# Mutations at an antibody interface with a DUF6877 protein

The target is a DUF6877 domain-containing protein from Carnobacteriaceae, and the sequence shown may be a single domain of it. The binder, an antibody Fv, is modeled against a mostly helical site that mixes nonpolar, polar and charged side chains.

Target: MSYEKEIVKALENVPNDIALPVLMDINMRITGWIAGGGNPNDDYIKQQVRYAKNIGQKYGQQKKPLTAGKQSQ

Starting design: VH: EVQLQESGPSLVKPSQTLSLTCSVTGDSITSGFWNWIRKFPGNKLEYMGYIVYKGRTYYNPSLESRISITRDTSKNQYYLQLNSVTTEDTATYFCARISLSSELAYWGQGTTLTVSS VL: QAVVTQESALTTSPGETVTLTCRSSTGAVADGYSANWVQEKPDHLFTGLIGGTSNRFPGVPARFSGSLIGDKAALTITGAQTEDEAIYFCALINATGAVFGGGTKLTVL

A model of the two together, with the target as the first chain:
Amino acid sequence: MSYEKEIVKALENVPNDIALPVLMDINMRITGWIAGGGNPNDDYIKQQVRYAKNIGQKYGQQKKPLTAGKQSQ
Amino acid sequence: EVQLQESGPSLVKPSQTLSLTCSVTGDSITSGFWNWIRKFPGNKLEYMGYIVYKGRTYYNPSLESRISITRDTSKNQYYLQLNSVTTEDTATYFCARISLSSELAYWGQGTTLTVSS
Amino acid sequence: QAVVTQESALTTSPGETVTLTCRSSTGAVADGYSANWVQEKPDHLFTGLIGGTSNRFPGVPARFSGSLIGDKAALTITGAQTEDEAIYFCALINATGAVFGGGTKLTVL
Repeated sequence: MSYEKEIVKALENVPNDIALPVLMDINMRITGWIAGGGNPNDDYIKQQVRYAKNIGQKYGQQKKPLTAGKQSQ
Repeated sequence: EVQLQESGPSLVKPSQTLSLTCSVTGDSITSGFWNWIRKFPGNKLEYMGYIVYKGRTYYNPSLESRISITRDTSKNQYYLQLNSVTTEDTATYFCARISLSSELAYWGQGTTLTVSS
Repeated sequence: QAVVTQESALTTSPGETVTLTCRSSTGAVADGYSANWVQEKPDHLFTGLIGGTSNRFPGVPARFSGSLIGDKAALTITGAQTEDEAIYFCALINATGAVFGGGTKLTVL
């Protein structure tokens, strides 16, 4: 899966007032890196994927797990 | 690779709703940014908005009261609706993919839509 | 917002080097944006050429290059060919969409 698809998926369930500023920040970082001669496979790009996943974990609105159907509190 | 194709009517009457379809092949619209752009007579391009997976949208503020972008993931299609059209909405409409690195590599062929009585 | 300004027309000859420029009313074009170049040929045939200021898209001939010149983005065609006669749009793009210039009509005589 491309880094772009991973980032978009990671922010999928984040409310817009958080997701849009984060996406703009990530867009600026990646745009600057590539324009400066960076490579899409560089560790810096992997850092952006991790950042998006961390935001998703912290601010994501949890969906039900597909397994067993249990809801824990 | 990724190919985009616009379809819809070529003529719409004033005050009606313009509706267009973008059919995507070579990739799934379940991930990525899927855009609408239009070109007016006189070479002016206007960015209209995008949709990402799960229906998240961003609209050009100048159109926000009239525009709606939706999708059908089972058909791998996304749609433009523009309400309350006038003759000033006459344009060639394009669907396009813009990457997260802000690269506009893939364009549809465009479809010309005229708003006229 | 931003107003993106391009030359309205330029004329060149086969084999010559020509440079098109793109300026933003709000400052340096690279500040927060990806500068993109798009070619329009007759019958609304749009082809992306350059994104990220200098990143040439797959299949785009090597004679097309992108750069920054001060606050402006530049598209340079080194060794222009007759099929390069087209309208060239600059686009400044980020996650809030794109702002397009008015296009430069390039004539190759």

All structures and binding outcomes here come from computation, not experiment. The prefixes H: and L: mark the binder's heavy and light chains, and unprefixed residues belong to the target. Numbering is sequential along each chain and follows no antibody scheme. Each variant is built on, and compared with, the working design, meaning the best so far.

## CDR-H3 at Glu4 and Asn27

The first variant changes H:serine 102 to glycine, at a residue that hydrogen-bonds to Asn27. It is annotated as strongly affinity-lowering in the prediction. No reliable pose emerges, plausibly because glycine removes the hydroxyl and loosens the loop.

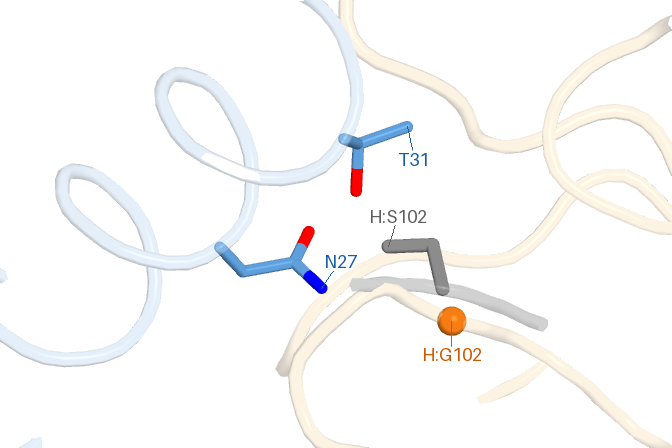
H:serine 102 to glycine near Asn27 and Thr31, with the old side chain gray, the new one orange and target residues blue. In every panel, a dashed line is a polar contact in that particular model; a bond that most other predictions lack is treated as absent in the text.

H:leucine 100 to methionine is paired with H:serine 102 to threonine. The leucine lies against Glu4, Ile7, Asn27 and Ile30, and its backbone hydrogen-bonds to Glu4 and Asn27. This variant should, by prediction, bind much less tightly. Its placement is uncertain. Both mutations are conservative, suggesting that shape matters here, though neither is isolated.

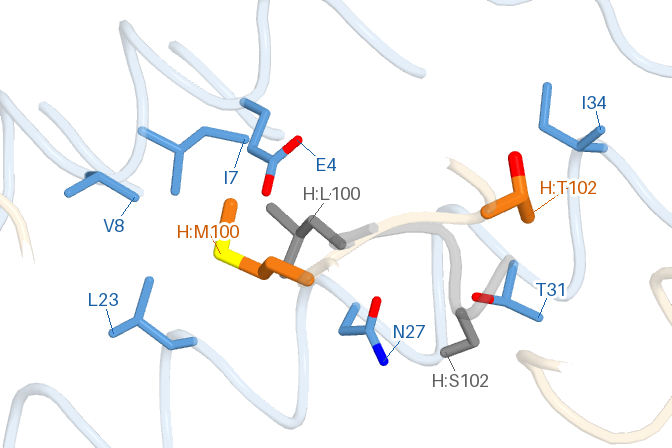
H:leucine 100 to methionine and H:serine 102 to threonine, with Glu4, Ile7, Leu23, Asn27 and Thr31.

What is modeled next is H:arginine 97 to aspartate, at a residue that forms a salt bridge with Glu4. It appears to impair binding severely. The model finds no settled arrangement, probably because repulsion between acids replaces an attraction.

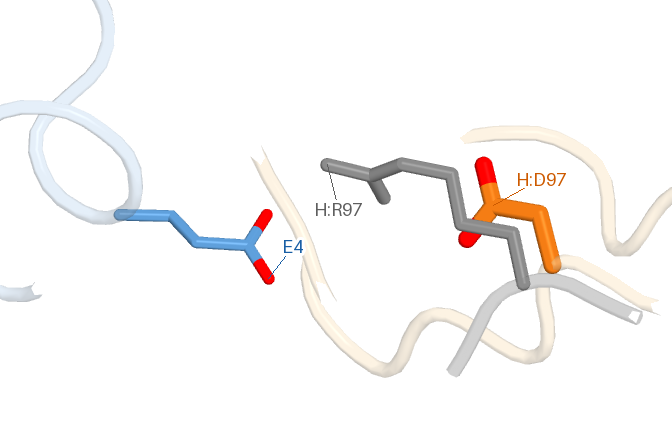
H:arginine 97 to aspartate, overlaid on the earlier pose beside Glu4.

## CDR-H2

H:tyrosine 53 to phenylalanine alters a residue with no consistent target contact. Probably, it leaves the binder binding more tightly, and this prediction makes it the working design. The new ring rests on Val8, Leu11, Glu12, Ala19 and Leu23, while H:Lys54 gains a hydrogen bond to the Val14 backbone. Without a hydroxyl to bury, the ring can presumably settle into this largely nonpolar patch.

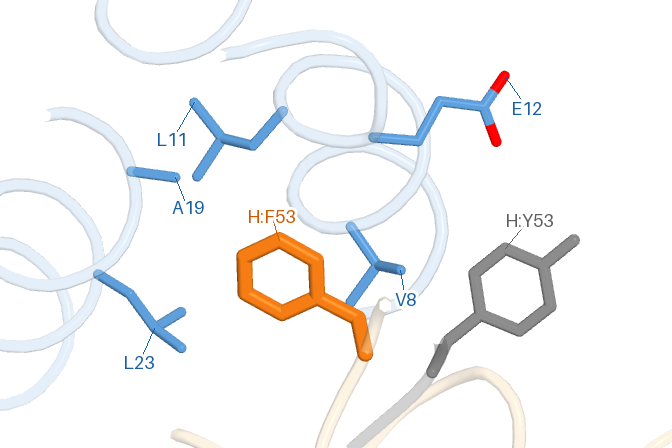
H:tyrosine 53 to phenylalanine among Val8, Leu11, Glu12, Ala19 and Leu23, with the old binder overlaid on the new pose.

## CDR-H3 and the surrounding loops

H:arginine 97 to lysine comes with H:serine 102 to tyrosine. The arginine pairs with Glu4, and the serine now hydrogen-bonds to both Asn27 and Thr31. Predicted binding goes down sharply, and no dependable pose remains. Lysine keeps the charge but has less reach, and tyrosine may crowd the helix, so either could be responsible.

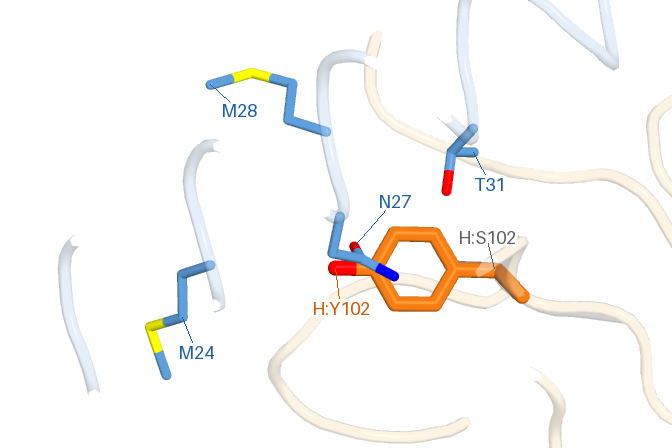
H:serine 102 to tyrosine, overlaid on the earlier pose near Met24, Asn27, Met28 and Thr31.

H:glycine 32 to asparagine (CDR-H1) and L:glycine 52 to tyrosine (CDR-L2) alter two marginal contacts, the first with Glu4 and the second with Ile34 and Ala35. With these introduced, computed affinity falls steeply. The complex cannot be placed with confidence, perhaps because one or both sites lack room for a side chain.

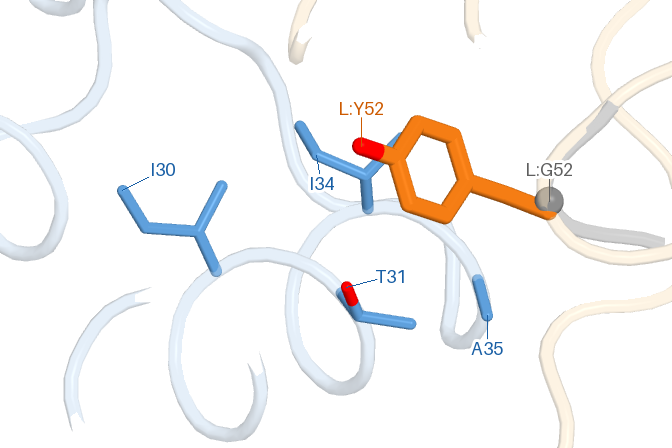
L:glycine 52 to tyrosine, overlaid on the earlier pose near Ile30, Thr31, Ile34 and Ala35.

Another variant combines H:serine 99 to glycine with L:alanine 95 to serine. The serine grazes Glu4 and Asn27, while the CDR-L3 alanine contacts Met24 and Asn27 and hydrogen-bonds to the latter through its backbone. The pair is predicted to be strongly affinity-lowering. H:Gly99 stays marginal, and L:Ser95 keeps only Met24. Despite some gains elsewhere, H:Phe53 loses Val8 and H:Lys54 no longer lies against Glu12, suggesting a less favorable seating.

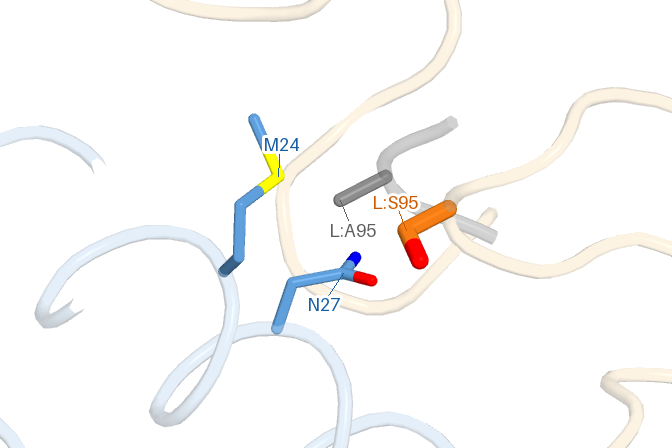
L:alanine 95 to serine beside Met24 and Asn27.

H:aspartate 27 to glycine is tested with H:serine 101 to glycine. The CDR-H1 aspartate forms a salt bridge with Lys5, and the serine skims Tyr3, Ile30, Thr31 and Ile34. Modeled binding should be far weaker than in the working design. No clear pose results, which could reflect the missing charge, greater loop flexibility or both.

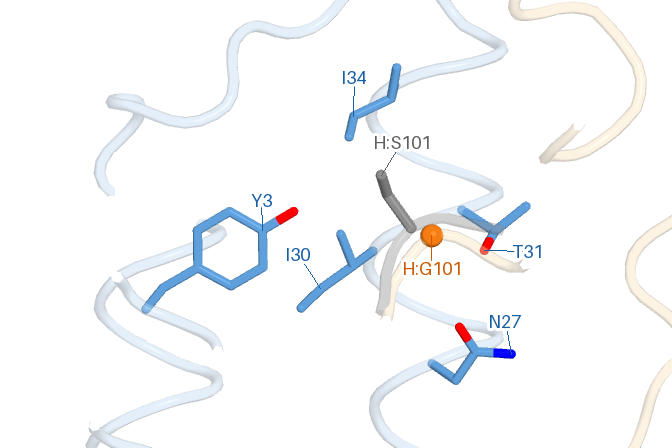
H:serine 101 to glycine near Tyr3, Asn27, Ile30, Thr31 and Ile34.

The next case is H:leucine 100 to phenylalanine with H:serine 101 to arginine. The leucine touches Glu4, Ile7, Leu23, Asn27 and Ile30, beside the lightly engaged serine. In the model, the pair appears to impair binding greatly. H:Phe100 keeps the backbone hydrogen bonds but no longer packs against Asn27 or Ile30, and H:Arg101 reaches Ile34. The Lys5 salt bridge also disappears, so the added bulk may displace the binder.

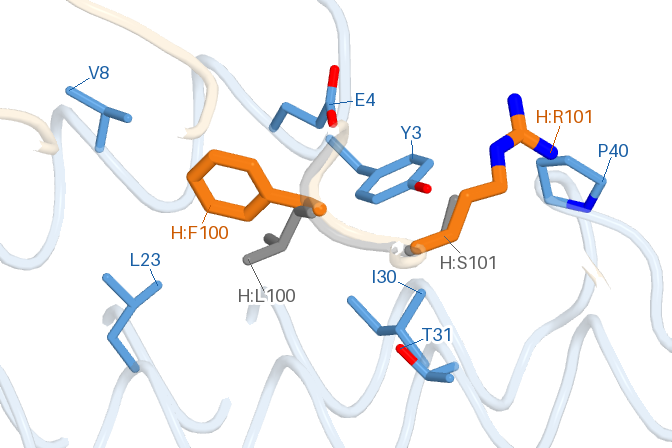
H:leucine 100 to phenylalanine and H:serine 101 to arginine, with Tyr3, Glu4, Leu23, Ile30 and Thr31.

H:glycine 32 to aspartate and H:arginine 97 to tyrosine both act near Glu4, which the glycine brushes and the arginine pairs with. Together they probably leave predicted binding much weaker. H:Asp32 puts a negative charge near Glu4, H:Tyr97 makes no lasting contact, and H:Leu100 loses its backbone bond to Glu4. The acidic residue seems to need a positive partner.

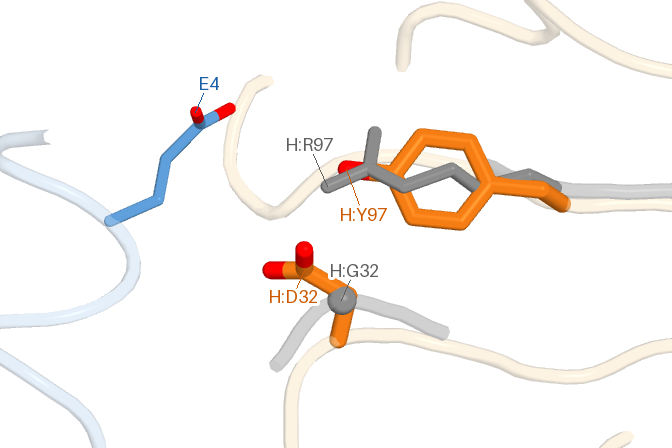
H:glycine 32 to aspartate and H:arginine 97 to tyrosine around Glu4.

H:serine 99 to histidine accompanies L:glycine 52 to methionine. The old residues only graze the target, at Glu4 and Asn27 and at Ile34 and Ala35, respectively. Computed binding goes down markedly, with no trustworthy pose. Slight contact evidently need not mean spare room, although the cause is not isolated.

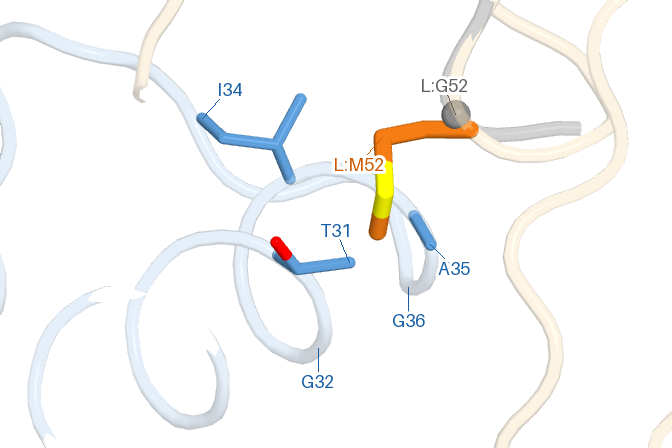
L:glycine 52 to methionine, overlaid on the earlier pose near Thr31, Gly32, Ile34 and Ala35.

H:arginine 97 to leucine, at the Glu4 salt bridge, is combined with H:serine 101 to glycine, at the light contact around Ile30. With both introduced, predicted affinity drops far, and the pose is unresolved. Leucine cannot pair with an acid, which fits the other results at H:97, but the glycine may contribute.

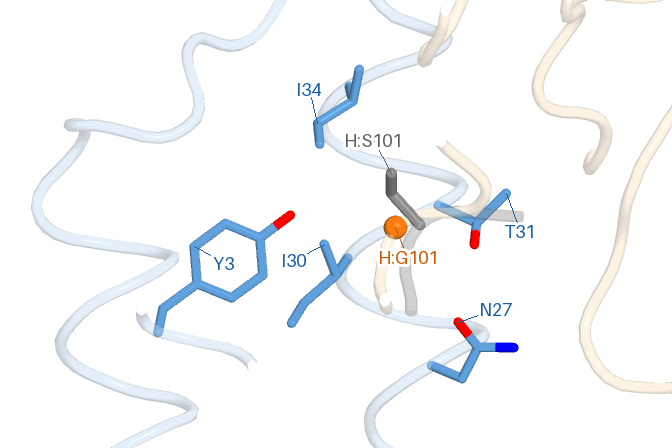
H:serine 101 to glycine, with Tyr3, Asn27, Ile30, Thr31 and Ile34.

L:glycine 52 to leucine and L:alanine 95 to glutamine enlarge residues that face Ile34 and Ala35, and Met24 and Asn27, respectively. The model annotates this variant as strongly affinity-lowering. It yields no credible placement, possibly because the light chain sits too close to the helix for longer side chains.

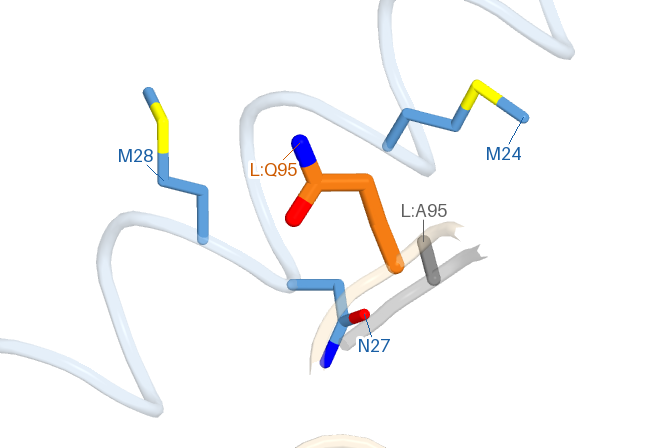
L:alanine 95 to glutamine near Met24, Asn27 and Met28.

H:serine 101 to tryptophan enlarges the residue that skims Tyr3, Ile30, Thr31 and Ile34. This variant should, as computed, bind about as well as the working design, and it is not carried forward. The indole meets Tyr3, Glu4, Ile7, Ile30 and Ile45, but H:Leu100 loses Ile30 and H:Ser102 loses Thr31. The gains and losses seem to cancel.

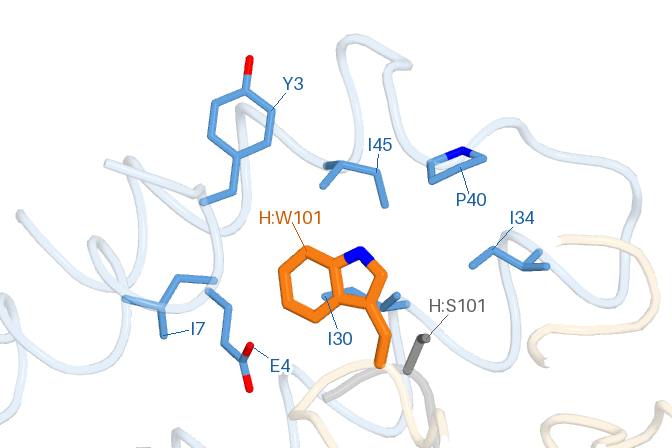
H:serine 101 to tryptophan among Tyr3, Glu4, Ile7, Ile30 and Ile45.

H:serine 102 to threonine is modeled with L:glycine 52 to lysine. The serine bonds to Asn27 and Thr31, and the glycine borders Ile34 and Ala35. The pair appears to impair predicted binding badly and gives no firm pose. Threonine retains a hydroxyl, so its extra methyl or the long, charged lysine may be the obstacle.

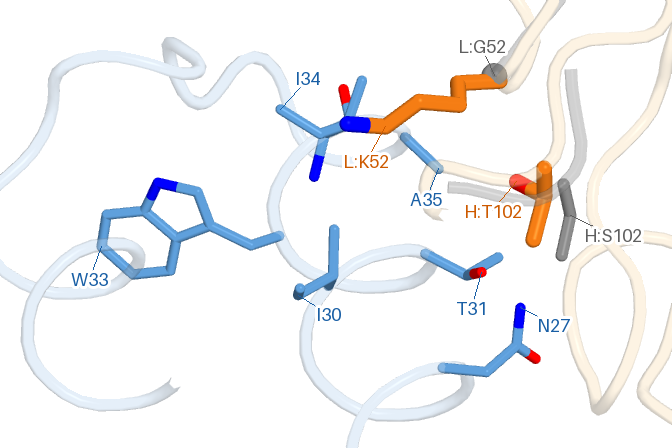
H:serine 102 to threonine and L:glycine 52 to lysine, overlaid on the earlier pose near Asn27, Thr31, Ile34 and Ala35.

## The heavy-chain loops and CDR-L1

H:phenylalanine 33 to tyrosine is joined by H:serine 101 to alanine. The CDR-H1 ring lies against Leu23, while the serine makes only glancing contacts. The pair probably tightens modeled binding and enters the working design. H:Tyr33 contacts and hydrogen-bonds to Asn27, H:Ala101 stays peripheral, and H:Lys54 gains a bond to Asn16, although H:Leu100 loses its backbone bond to Asn27. The new hydroxyl suits an amide partner, but its effect cannot be separated from the alanine's.

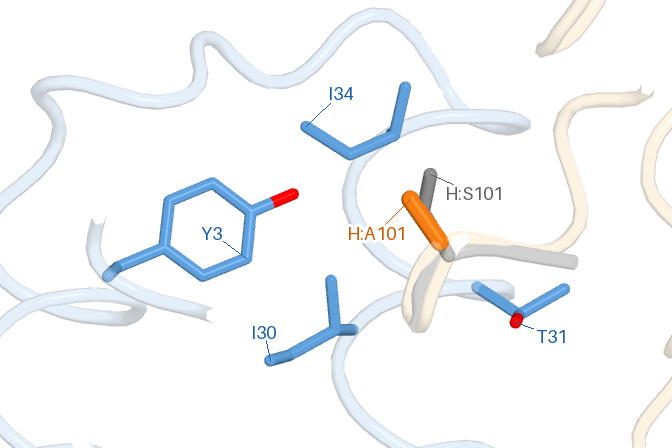
H:serine 101 to alanine near Tyr3, Ile30, Thr31 and Ile34.

H:arginine 56 to lysine comes with L:tyrosine 33 to threonine. The CDR-H2 arginine rests on Leu20, and the CDR-L1 tyrosine just reaches Thr31 and Ala35. Predicted binding goes up, and both mutations are carried forward. The new residues touch the same partners as the old, so the contacts do not explain the gain.

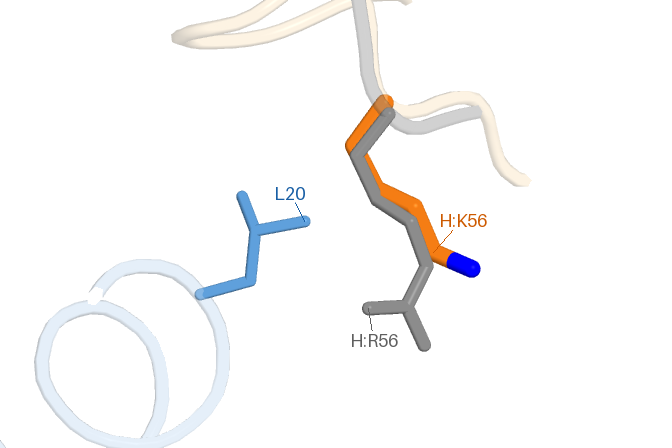
H:arginine 56 to lysine beside Leu20.

H:leucine 100 to phenylalanine is paired with H:serine 102 to valine. The leucine spans Glu4, Ile7, Leu23, Asn27 and Ile30, and the serine bonds to Asn27 and Thr31. With these introduced, computed affinity falls substantially. H:Phe100 gains Val8 but loses Ile7 and Ile30, and H:Val102 touches Thr31 without hydrogen bonding. Poorer fit and lost polar contacts may both contribute.

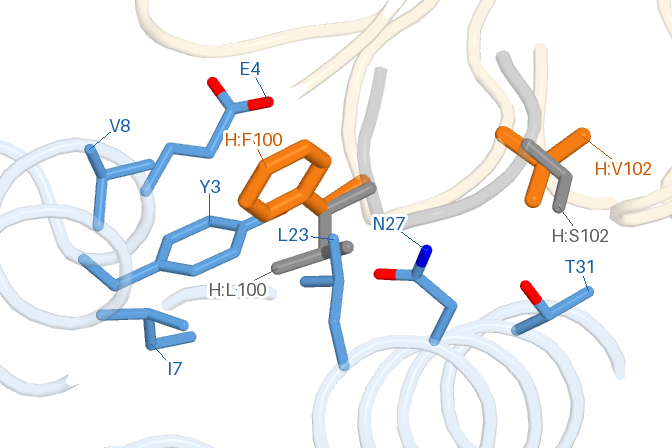
H:leucine 100 to phenylalanine and H:serine 102 to valine, with Glu4, Ile7, Val8, Leu23, Asn27 and Thr31.

## The full interface

The best design carries H:Tyr33, H:Phe53, H:Lys56, H:Ala101 and L:Thr33. Its interface is modeled with confidence, and it is predicted to bind far better than the starting design.

Final design: VH: EVQLQESGPSLVKPSQTLSLTCSVTGDSITSGYWNWIRKFPGNKLEYMGYIVFKGKTYYNPSLESRISITRDTSKNQYYLQLNSVTTEDTATYFCARISLASELAYWGQGTTLTVSS VL: QAVVTQESALTTSPGETVTLTCRSSTGAVADGTSANWVQEKPDHLFTGLIGGTSNRFPGVPARFSGSLIGDKAALTITGAQTEDEAIYFCALINATGAVFGGGTKLTVL

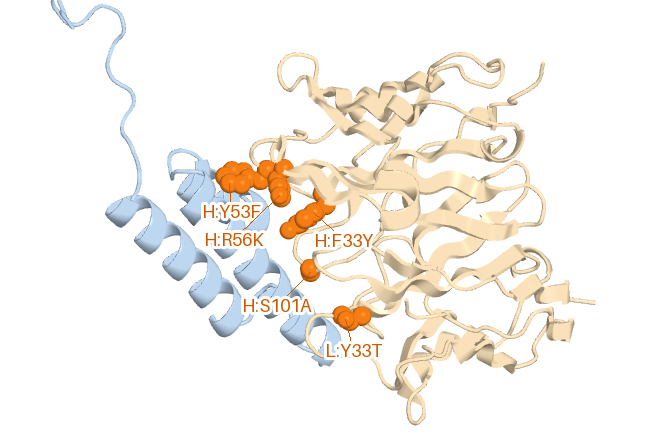
The final complex, with the target pale blue, the binder pale orange and side chains that differ from the start as orange spheres.

The predictions favor complementary charges on the target's first helix, with H:Arg97 opposite Glu4 and H:Asp27 opposite Lys5. They favor a hydroxyl-free ring at H:53 against Val8, Leu11 and Leu23, and leucine at H:100 between Ile7, Leu23 and Ile30. Asn27 is best served by hydroxyls, from the small H:Ser102, which also bonds to Thr31, and probably from H:Tyr33. At the edge, H:Lys54 bonds to Asn16 and the backbones of Glu12 and Val14, while H:Lys56 covers Leu20.

The predictions disfavor acids near Glu4, replacement of H:Arg97 or H:Ser102, and methionine or phenylalanine at H:100. They also argue against new glycines in CDR-H3 and larger residues at H:32, H:99, L:52 and L:95, though most of that evidence comes from paired mutations. H:101 can accommodate alanine or even tryptophan, but the extra bulk brings no predicted benefit.